# Tuning an antibody Fv against a Microcystis DUF1830 protein

The target is a DUF1830 domain-containing protein from Microcystis, or possibly one domain of it.

Target sequence: MSNATVNQAIINCVYVNSTEKTAILKNNFDLIGQRRERVVEVGEKIFFKAPEWGHLEIFTYEMATMILEDRIPCRELAI

Starting Fv: VH: QVQLVQSGAEVKKPGASVKVSCKASGYTSTSYLMVWVRQAPGQGLEWMGDLIVKRGKAFYSENFKGRVTMTRDTSTSTVYMELSSLRSEDTAVYYCARLDLDDDYSMHWGQGTLVTVSS VL: DIQMTQSPSSLSASVGDRVTITCQASQDISDKLSWYQQKPGKAPKLLIYYADNLQDGVPSRFSGSGSGQDYTLTISSLQPEDFATYYCLQDKMVEWTFGQGTKLEIK

Predicted starting complex, target first:
């Protein structure tokens, strides 16, 4: 497979914060018109675009410490 | 032309279940949710839940939790909403709506299915 | 849950009038607000998404505005075919919430 095929495959994704804490999402990719980091409130559902190879890192705070809760391939969040 | 066609009207007794189908045709979008909304006579719109059709993952309204199930058959481009333990207050028109995200945001609605629950 | 309160519940207006309908959310919904038109016996029709984006095929006399908790649908010059009930919807949360509706009657 060529790099152009991988680089051109943009998918629509959804993330739902089903945790009990505010989540901080960090992308491993950069797309024009989208933030690489965003705050997702408890019970919030957000739609975003990602390359098929993309990942989200999900962080929460425990007291004053930021904890990595999950690293999710964006393909698993595809609509 | 793109359209959603729902199954026909149903009359049910209290305690029964109903399964409404919603068949899509003419769509080329690959990123969509199927949303279910109902409307009791003379009342407003009520969200019941939505389904990520590609993954078969549903999100349900807490008002219906435990009574509603949303499924799909990708081979026939059809989604289903099943509501169990029917009550008279479940008498309503049930709509499916397809939320497509490929072109930002677009929504297409089925024609509605009247479900009447009476003893 | 986010409560969505529309105002007014109903109104009467004449052809050519400028009409405004408001929707207030119980908390910030970050412009994740859409407006729907529904005529008797018909499915709802999307008019406006993300607060102020006009859906394709919707007449330009319809517009949306607002931010945060307060949103407005405006019809700049009311036409006879605009007689309908209008709903707002928030989709910021997993639990989607419609406003109670605004019935627009033409005098």
């Amino acid at each position: 497979m060529s790099n152009a095929t991988v680089n051109q495959a943009i998918i629509n994704c959804v993330y739902v914060n089903s945790t009990e804490k505010t989540a901080i999402l960090k992308n491993n990719f950069d797309l024009i018109g989208q933030r690489r980091e965003r705050v997702v409130e408890v019970g919030e559902k957000i739609f975003f675009k990602a390359p098929e190879w993309g990942h989200l890192e999900i962080f929460t705070y425990e007291m004053a410490t930021m904890i990595l809760e999950d690293r999710i391939p964006c393909r698993e969040l595809a609509i | 032309q793109v359209q959603l066609v729902q199954s026909g009207a149903e009359v049910k007794k209290p305690g029964a279940s109903v399964k409404v189908s919603c068949k899509a045709s003419g769509y080329t979008s690959t990123s969509y949710l199927m949303v279910w909304v109902r409307q009791a006579p003379g009342q407003g719109l009520e969200w019941m839940g939505d389904l990520i059709v590609k993954r078969g993952k549903a999100f349900y309204s807490e008002n219906f939790k435990g009574r509603v199930t949303m499924t799909r058959d990708t081979s026939t481009s059809t989604v289903y909403m099943e509501l169990s333990s029917l009550r008279s207050e479940d008498t309503a028109v049930y709509y499916c709506a397809r939320l497509d995200l490929d072109d930002d945001y677009s929504m297409h609605w089925g024609q509605g299915t009247l479900v009447t629950v009476s003893s | 849950d986010i409560q969505m309160t529309q105002s007014p519940s109903s109104l009467s207006a004449s052809v050519g009038d400028r009409v405004t309908i408001t929707c207030q959310a119980s908390q910030d919904i970050s412009d994740k607000l859409s407006w729907y038109q529904q005529k008797p016996g018909k499915a709802p029709k999307l008019l406006i998404y993300y607060a102020d984006n006009l859906q394709d095929g919707v007449p330009s006399r319809f517009s949306g505005s607002g931010s945060g908790q307060d949103y407005t649908l405006t019809i700049s010059s009311l036409q006879p075919e605009d007689f309908a009930t209008y709903y707002c919807l928030q989709d910021k949360m997993v639990e989607w919430t419609f406003g109670q509706g605004t019935k627009l009657e033409i005098k």

The site centers on target strands carrying N12, V14, V16, G43 through F47, and K49. Around them lie loop residues E41 and V42, helical R75 through L77, and the tail, A78 and I79.

HC and LC mark the binder's heavy and light chains, each numbered sequentially. All structures and outcomes here are computed predictions, so real binding may differ.

## 1. HC L101->F

HC L101, in CDR-H3, rests against target F47. With phenylalanine, predicted affinity rises, and this mutant becomes the running best. The ring keeps F47 and also reaches target N12 and I79, probably filling the space between them more fully. HC S31 trades its hydrogen bond with N12 for one with the I79 backbone.

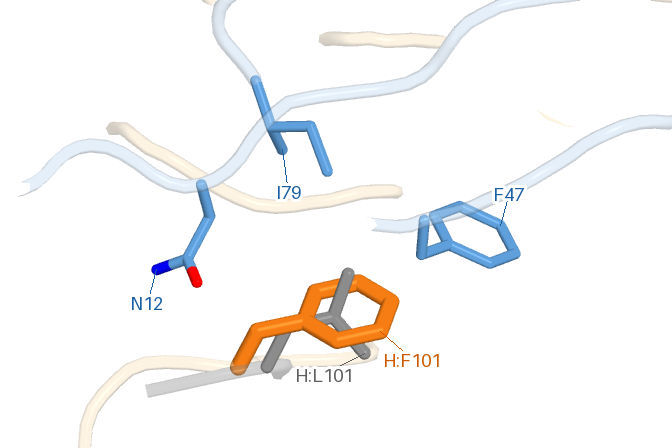
HC L101->F, with the old side chain gray, the new one orange, and target N12, F47 and I79 blue. In every panel, a dashed line is a polar contact in that particular model; the text goes by what most predictions agree on, which may be fewer bonds.

## 2. HC F101->Y

This replacement adds a hydroxyl to the ring touching target N12, F47 and I79. The mutant ranks far worse than the running best and has no reliable pose. The hydroxyl may lack room or a partner in this largely nonpolar spot.

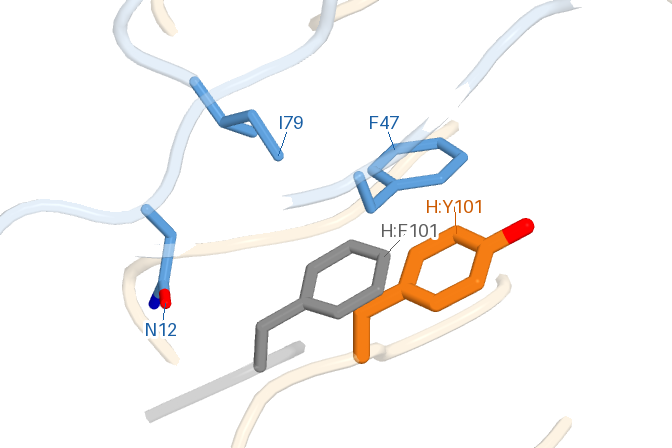
HC F101->Y beside target N12, F47 and I79.

## 3. HC F101->S

Small, polar serine replaces the same ring at target N12, F47 and I79. Predicted affinity falls sharply. The complex cannot be modelled confidently, but lost hydrophobic packing is a likely cause.

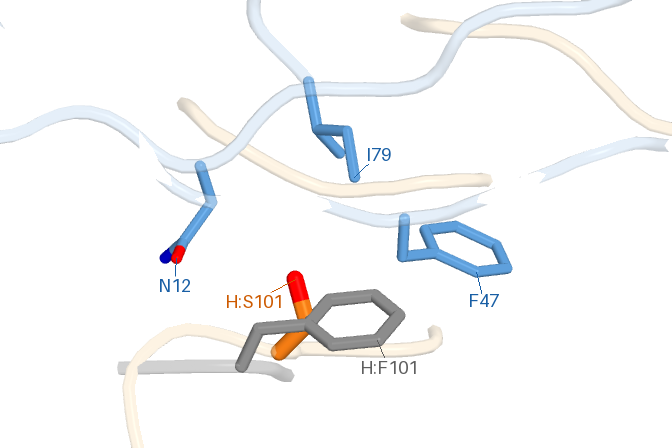
HC F101->S near target N12, F47 and I79.

## 4. HC F101->Y and LC M93->Q

HC F101 contacts target N12, F47 and I79, while LC M93, in CDR-L3, lies along target G43 and E44. The pair of replacements is computed to be very unfavorable, leaving the binding mode uncertain. Tyrosine alone already ranks poorly, so the glutamine's effect is unknown.

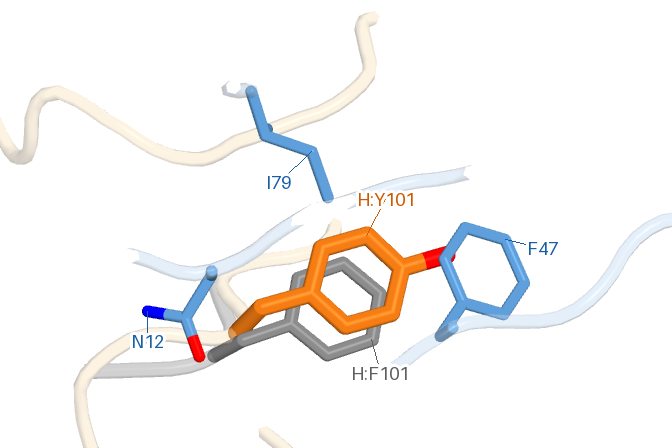
HC F101->Y with target N12, F47 and I79, the mutant overlaid on the earlier design's pose.

## 5. HC F101->Y and LC V94->I

Tyrosine again replaces the ring at target N12, F47 and I79. LC V94, in CDR-L3, touches target V16 and K45 and shares a backbone hydrogen bond with G43. The combination is expected to hurt badly, and no dependable pose emerges. Isoleucine evidently cannot rescue the tyrosine.

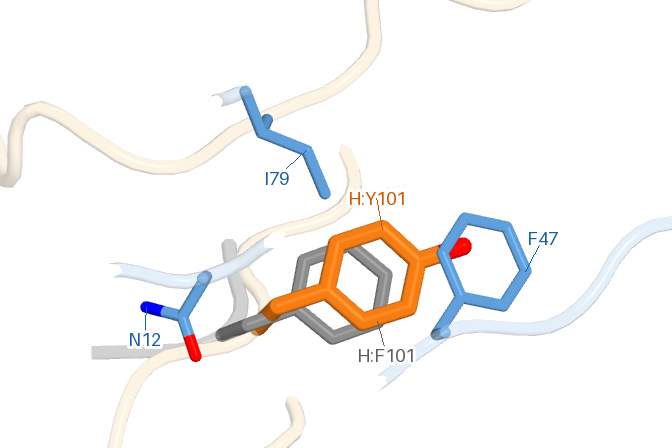
HC F101->Y in this mutant, superposed on the earlier pose beside target N12, F47 and I79.

## 6. HC R55->H

HC R55, in CDR-H2, hydrogen-bonds to the backbone of target A78. Histidine ranks worse. It keeps that bond, so the contacts do not explain the drop, though arginine's reach or positive charge near target E76 may matter.

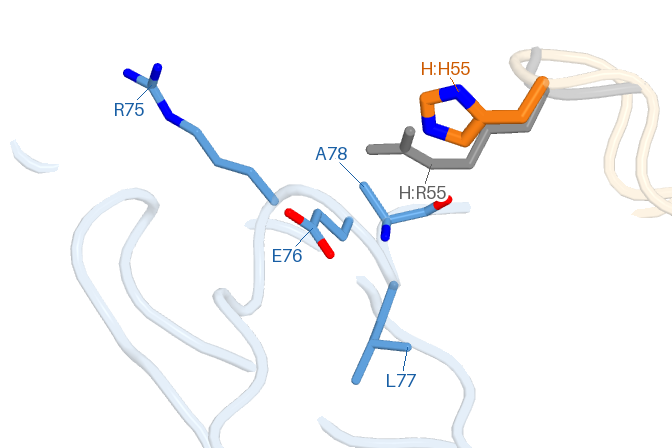
HC R55->H alongside target R75, E76, L77 and A78.

## 7. LC V94->I

Here the only change is to the valine that meets target V16, K45 and the G43 backbone. It is predicted to destabilize the complex severely, and the Fv's placement becomes unclear. With the backbones so close, there may be no space for a longer side chain.

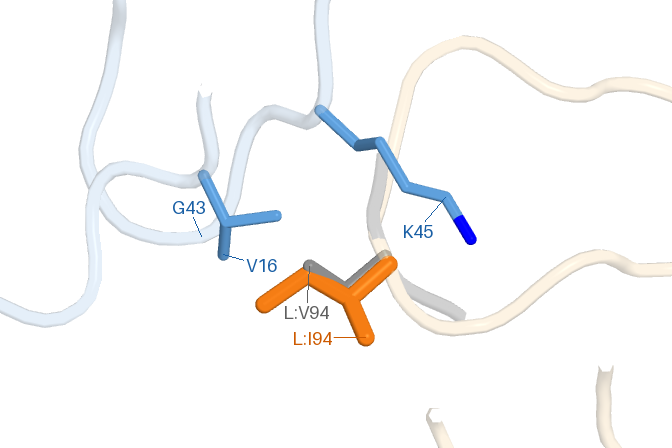
LC V94->I among target V16, G43 and K45.

## 8. HC R55->F

Phenylalanine replaces the arginine bonded to the target A78 backbone. Predicted affinity falls steeply, with no trustworthy pose. Unlike arginine and histidine, this side chain cannot donate a hydrogen bond, which may explain the larger penalty.

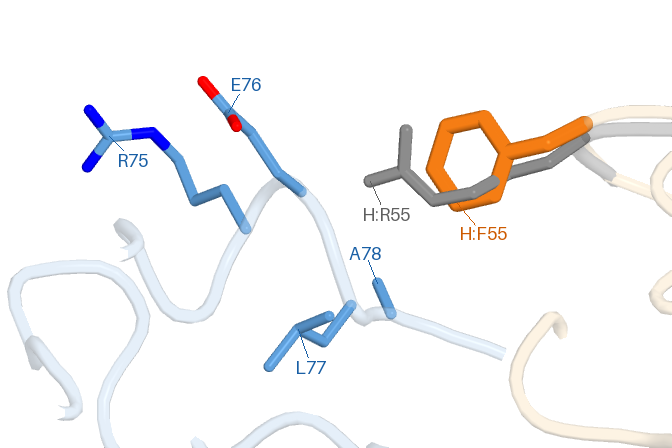
HC R55->F laid onto the earlier pose, with target R75 through A78.

## 9. HC L33->D

HC L33, in CDR-H1, sits against target F47. Aspartate is computed to be highly unfavorable. The new contacts are uncertain, but burying a charge beside an aromatic ring probably costs hydration while sacrificing packing.

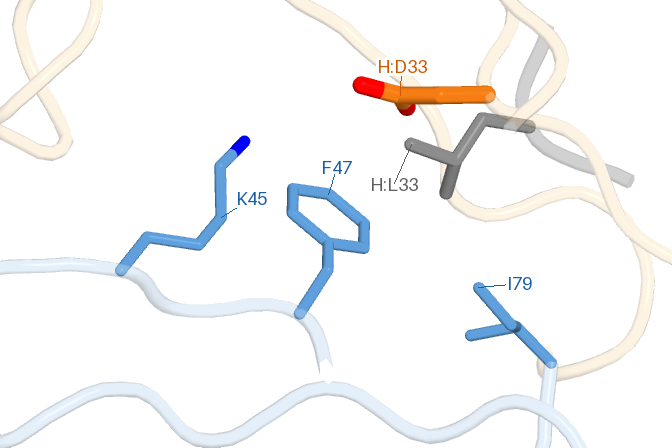
HC L33->D near target K45, F47 and I79.

## 10. HC Y32->R

Neighboring HC Y32 only grazes target I79. The arginine mutant ranks far worse and cannot be placed reliably. Such a light contact does not account for this; perhaps tyrosine supports the shape of CDR-H1.

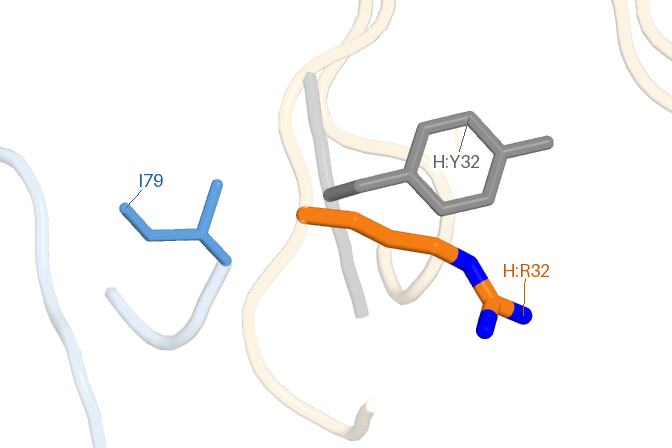
HC Y32->R next to target I79.

## 11. LC K92->Y

LC K92, in CDR-L3, forms a salt bridge with target E41, leans on E44 and pairs its backbone with that of K45. Tyrosine is expected to hurt greatly. No convincing pose remains, plausibly because this acidic patch loses a complementary charge.

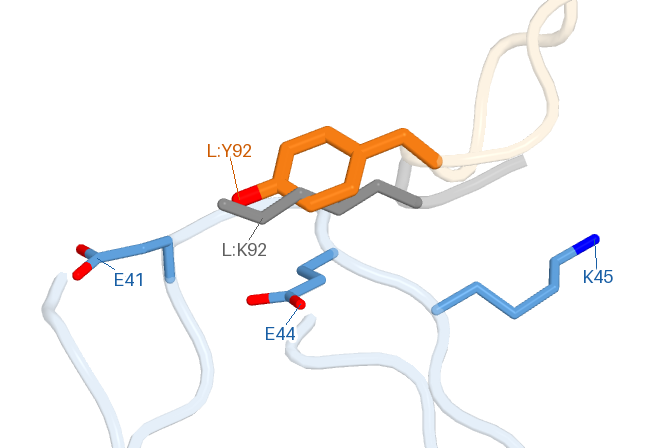
LC K92->Y with target E41, E44 and K45.

## 12. HC L33->P and LC V94->L

HC L33 touches target F47, and LC V94 meets target V16, K45 and the G43 backbone. Together the replacements are predicted to destabilize the complex strongly, leaving its geometry unresolved. Proline might distort CDR-H1 and leucine might crowd the target strand, but their effects cannot be separated.

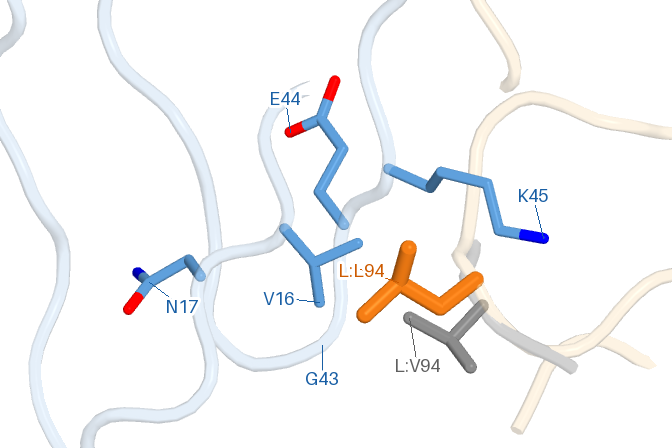
LC V94->L overlaid on the earlier pose, with target V16, N17, G43, E44 and K45.

## 13. HC D50->E

This replacement lengthens the CDR-H2 acid that pairs with target K45. The mutant ranks far worse. The salt bridge survives, but HC R55 loses its bond to the target A78 backbone and HC F59 loses contact with K45. The extra methylene may push the surrounding interface out of position.

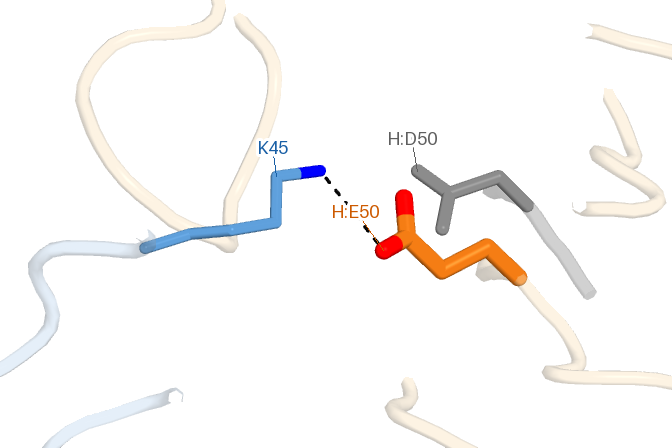
HC D50->E beside target K45.

## 14. HC K54->R

HC K54, in CDR-H2, lies against target I79. Arginine is computed to be very unfavorable. It keeps that contact and adds a hydrogen bond to the I79 backbone, yet the salt bridge between LC K32 and target E44 disappears. Fitting the bulkier group may shift the whole Fv.

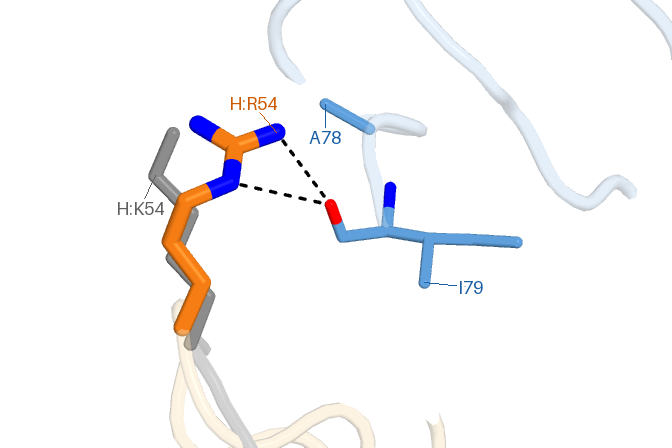
HC K54->R near target A78 and I79.

## 15. HC V53->P and HC M107->E

Neither HC V53 in CDR-H2 nor HC M107 in CDR-H3 touches the target consistently. The mutant ranks better, so both replacements join HC F101 in the running best.

The new residues also lack steady contacts. However, HC S31 now touches and hydrogen-bonds to target N12, and HC K54 bonds to the target I79 backbone, while HC I52 loses target V14. An indirect effect on loop shape seems likely, though neither replacement can be credited alone.

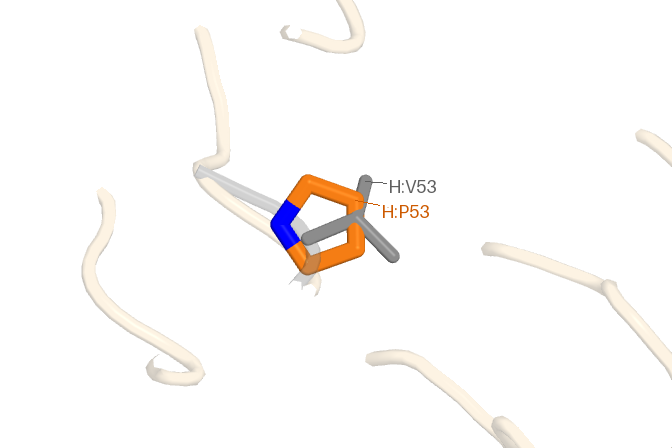
HC V53->P, with no target residue close enough to draw.

## 16. LC W96->E

LC W96, in CDR-L3, just brushes target K45. Glutamate is predicted to stabilize the complex and is carried into the running best. It lies against K45 and forms a salt bridge with it, probably suiting that lysine better than a bulky neutral ring. LC K32 gains a hydrogen bond to the K45 backbone, while LC V94 loses its K45 contact.

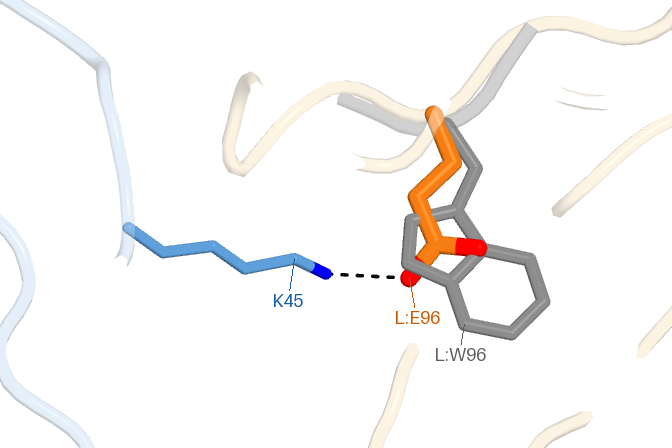
LC W96->E next to target K45.

## 17. HC S31->L

HC S31, in CDR-H1, nestles against target N12 and hydrogen-bonds to both it and the I79 backbone. With leucine, predicted affinity falls sharply. The new side chain only skims those residues, and HC K54 loses its bond to the I79 backbone. This spot appears to need a small polar group.

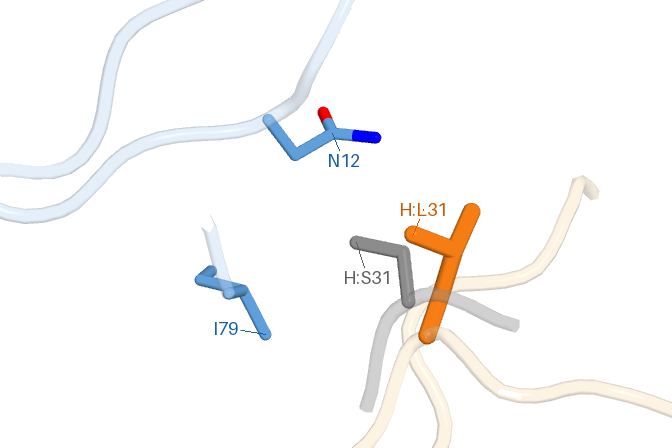
HC S31->L with target N12 and I79.

## 18. LC Q55->E

LC Q55, in CDR-L2, has no persistent target contact. The mutant ranks about the same, and the running best stays unchanged. Glutamate makes no steady contact either, so its charge is probably too distant to matter.

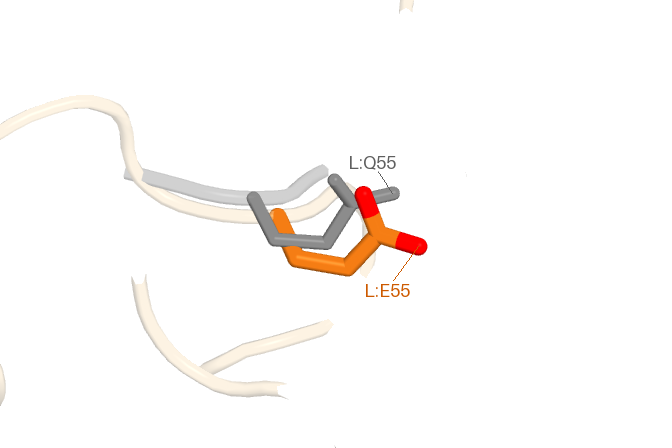
LC Q55->E, with no target residue near enough to show.

## The final design and what the target wants

The overall best carries HC L101->F, HC V53->P, HC M107->E and LC W96->E. It ranks far better than the start, and its interface is predicted with confidence.

Final Fv: VH: QVQLVQSGAEVKKPGASVKVSCKASGYTSTSYLMVWVRQAPGQGLEWMGDLIPKRGKAFYSENFKGRVTMTRDTSTSTVYMELSSLRSEDTAVYYCARLDFDDDYSEHWGQGTLVTVSS VL: DIQMTQSPSSLSASVGDRVTITCQASQDISDKLSWYQQKPGKAPKLLIYYADNLQDGVPSRFSGSGSGQDYTLTISSLQPEDFATYYCLQDKMVEETFGQGTKLEIK

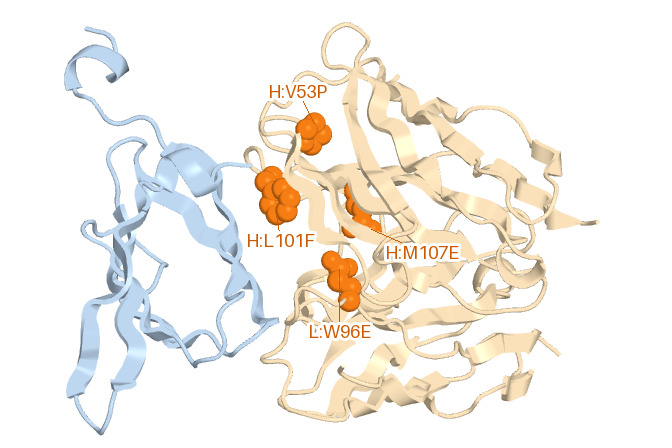
The final complex, with the target pale blue, the binder pale orange and side chains that differ from the start as orange spheres.

Over target F47 and I79, the predictions favor nonpolar side chains: phenylalanine at HC 101 and leucine at HC 33, with HC I52 alongside. At the rim, they favor small, polar HC S31 for target N12, and HC K54 and R55 as hydrogen bond donors to the target's C-terminal backbone.

On the charged side, they favor complementary partners: HC D50 and LC E96 for target K45, LC K92 for target E41, and LC K32 for target E44. CDR-L3 also pairs with the target backbone at G43 and K45, where compact valine suits LC 94. Behind the interface, keep HC Y32, and keep HC P53 and E107 together.

The predictions argue against polar groups at HC 101, an acid at HC 33, and giving up the charge at LC 92 or HC 55. They also warn against extra bulk at HC 31, HC 50, HC 54 and LC 94. Even a conservative replacement that keeps its own contact can cost others across the interface.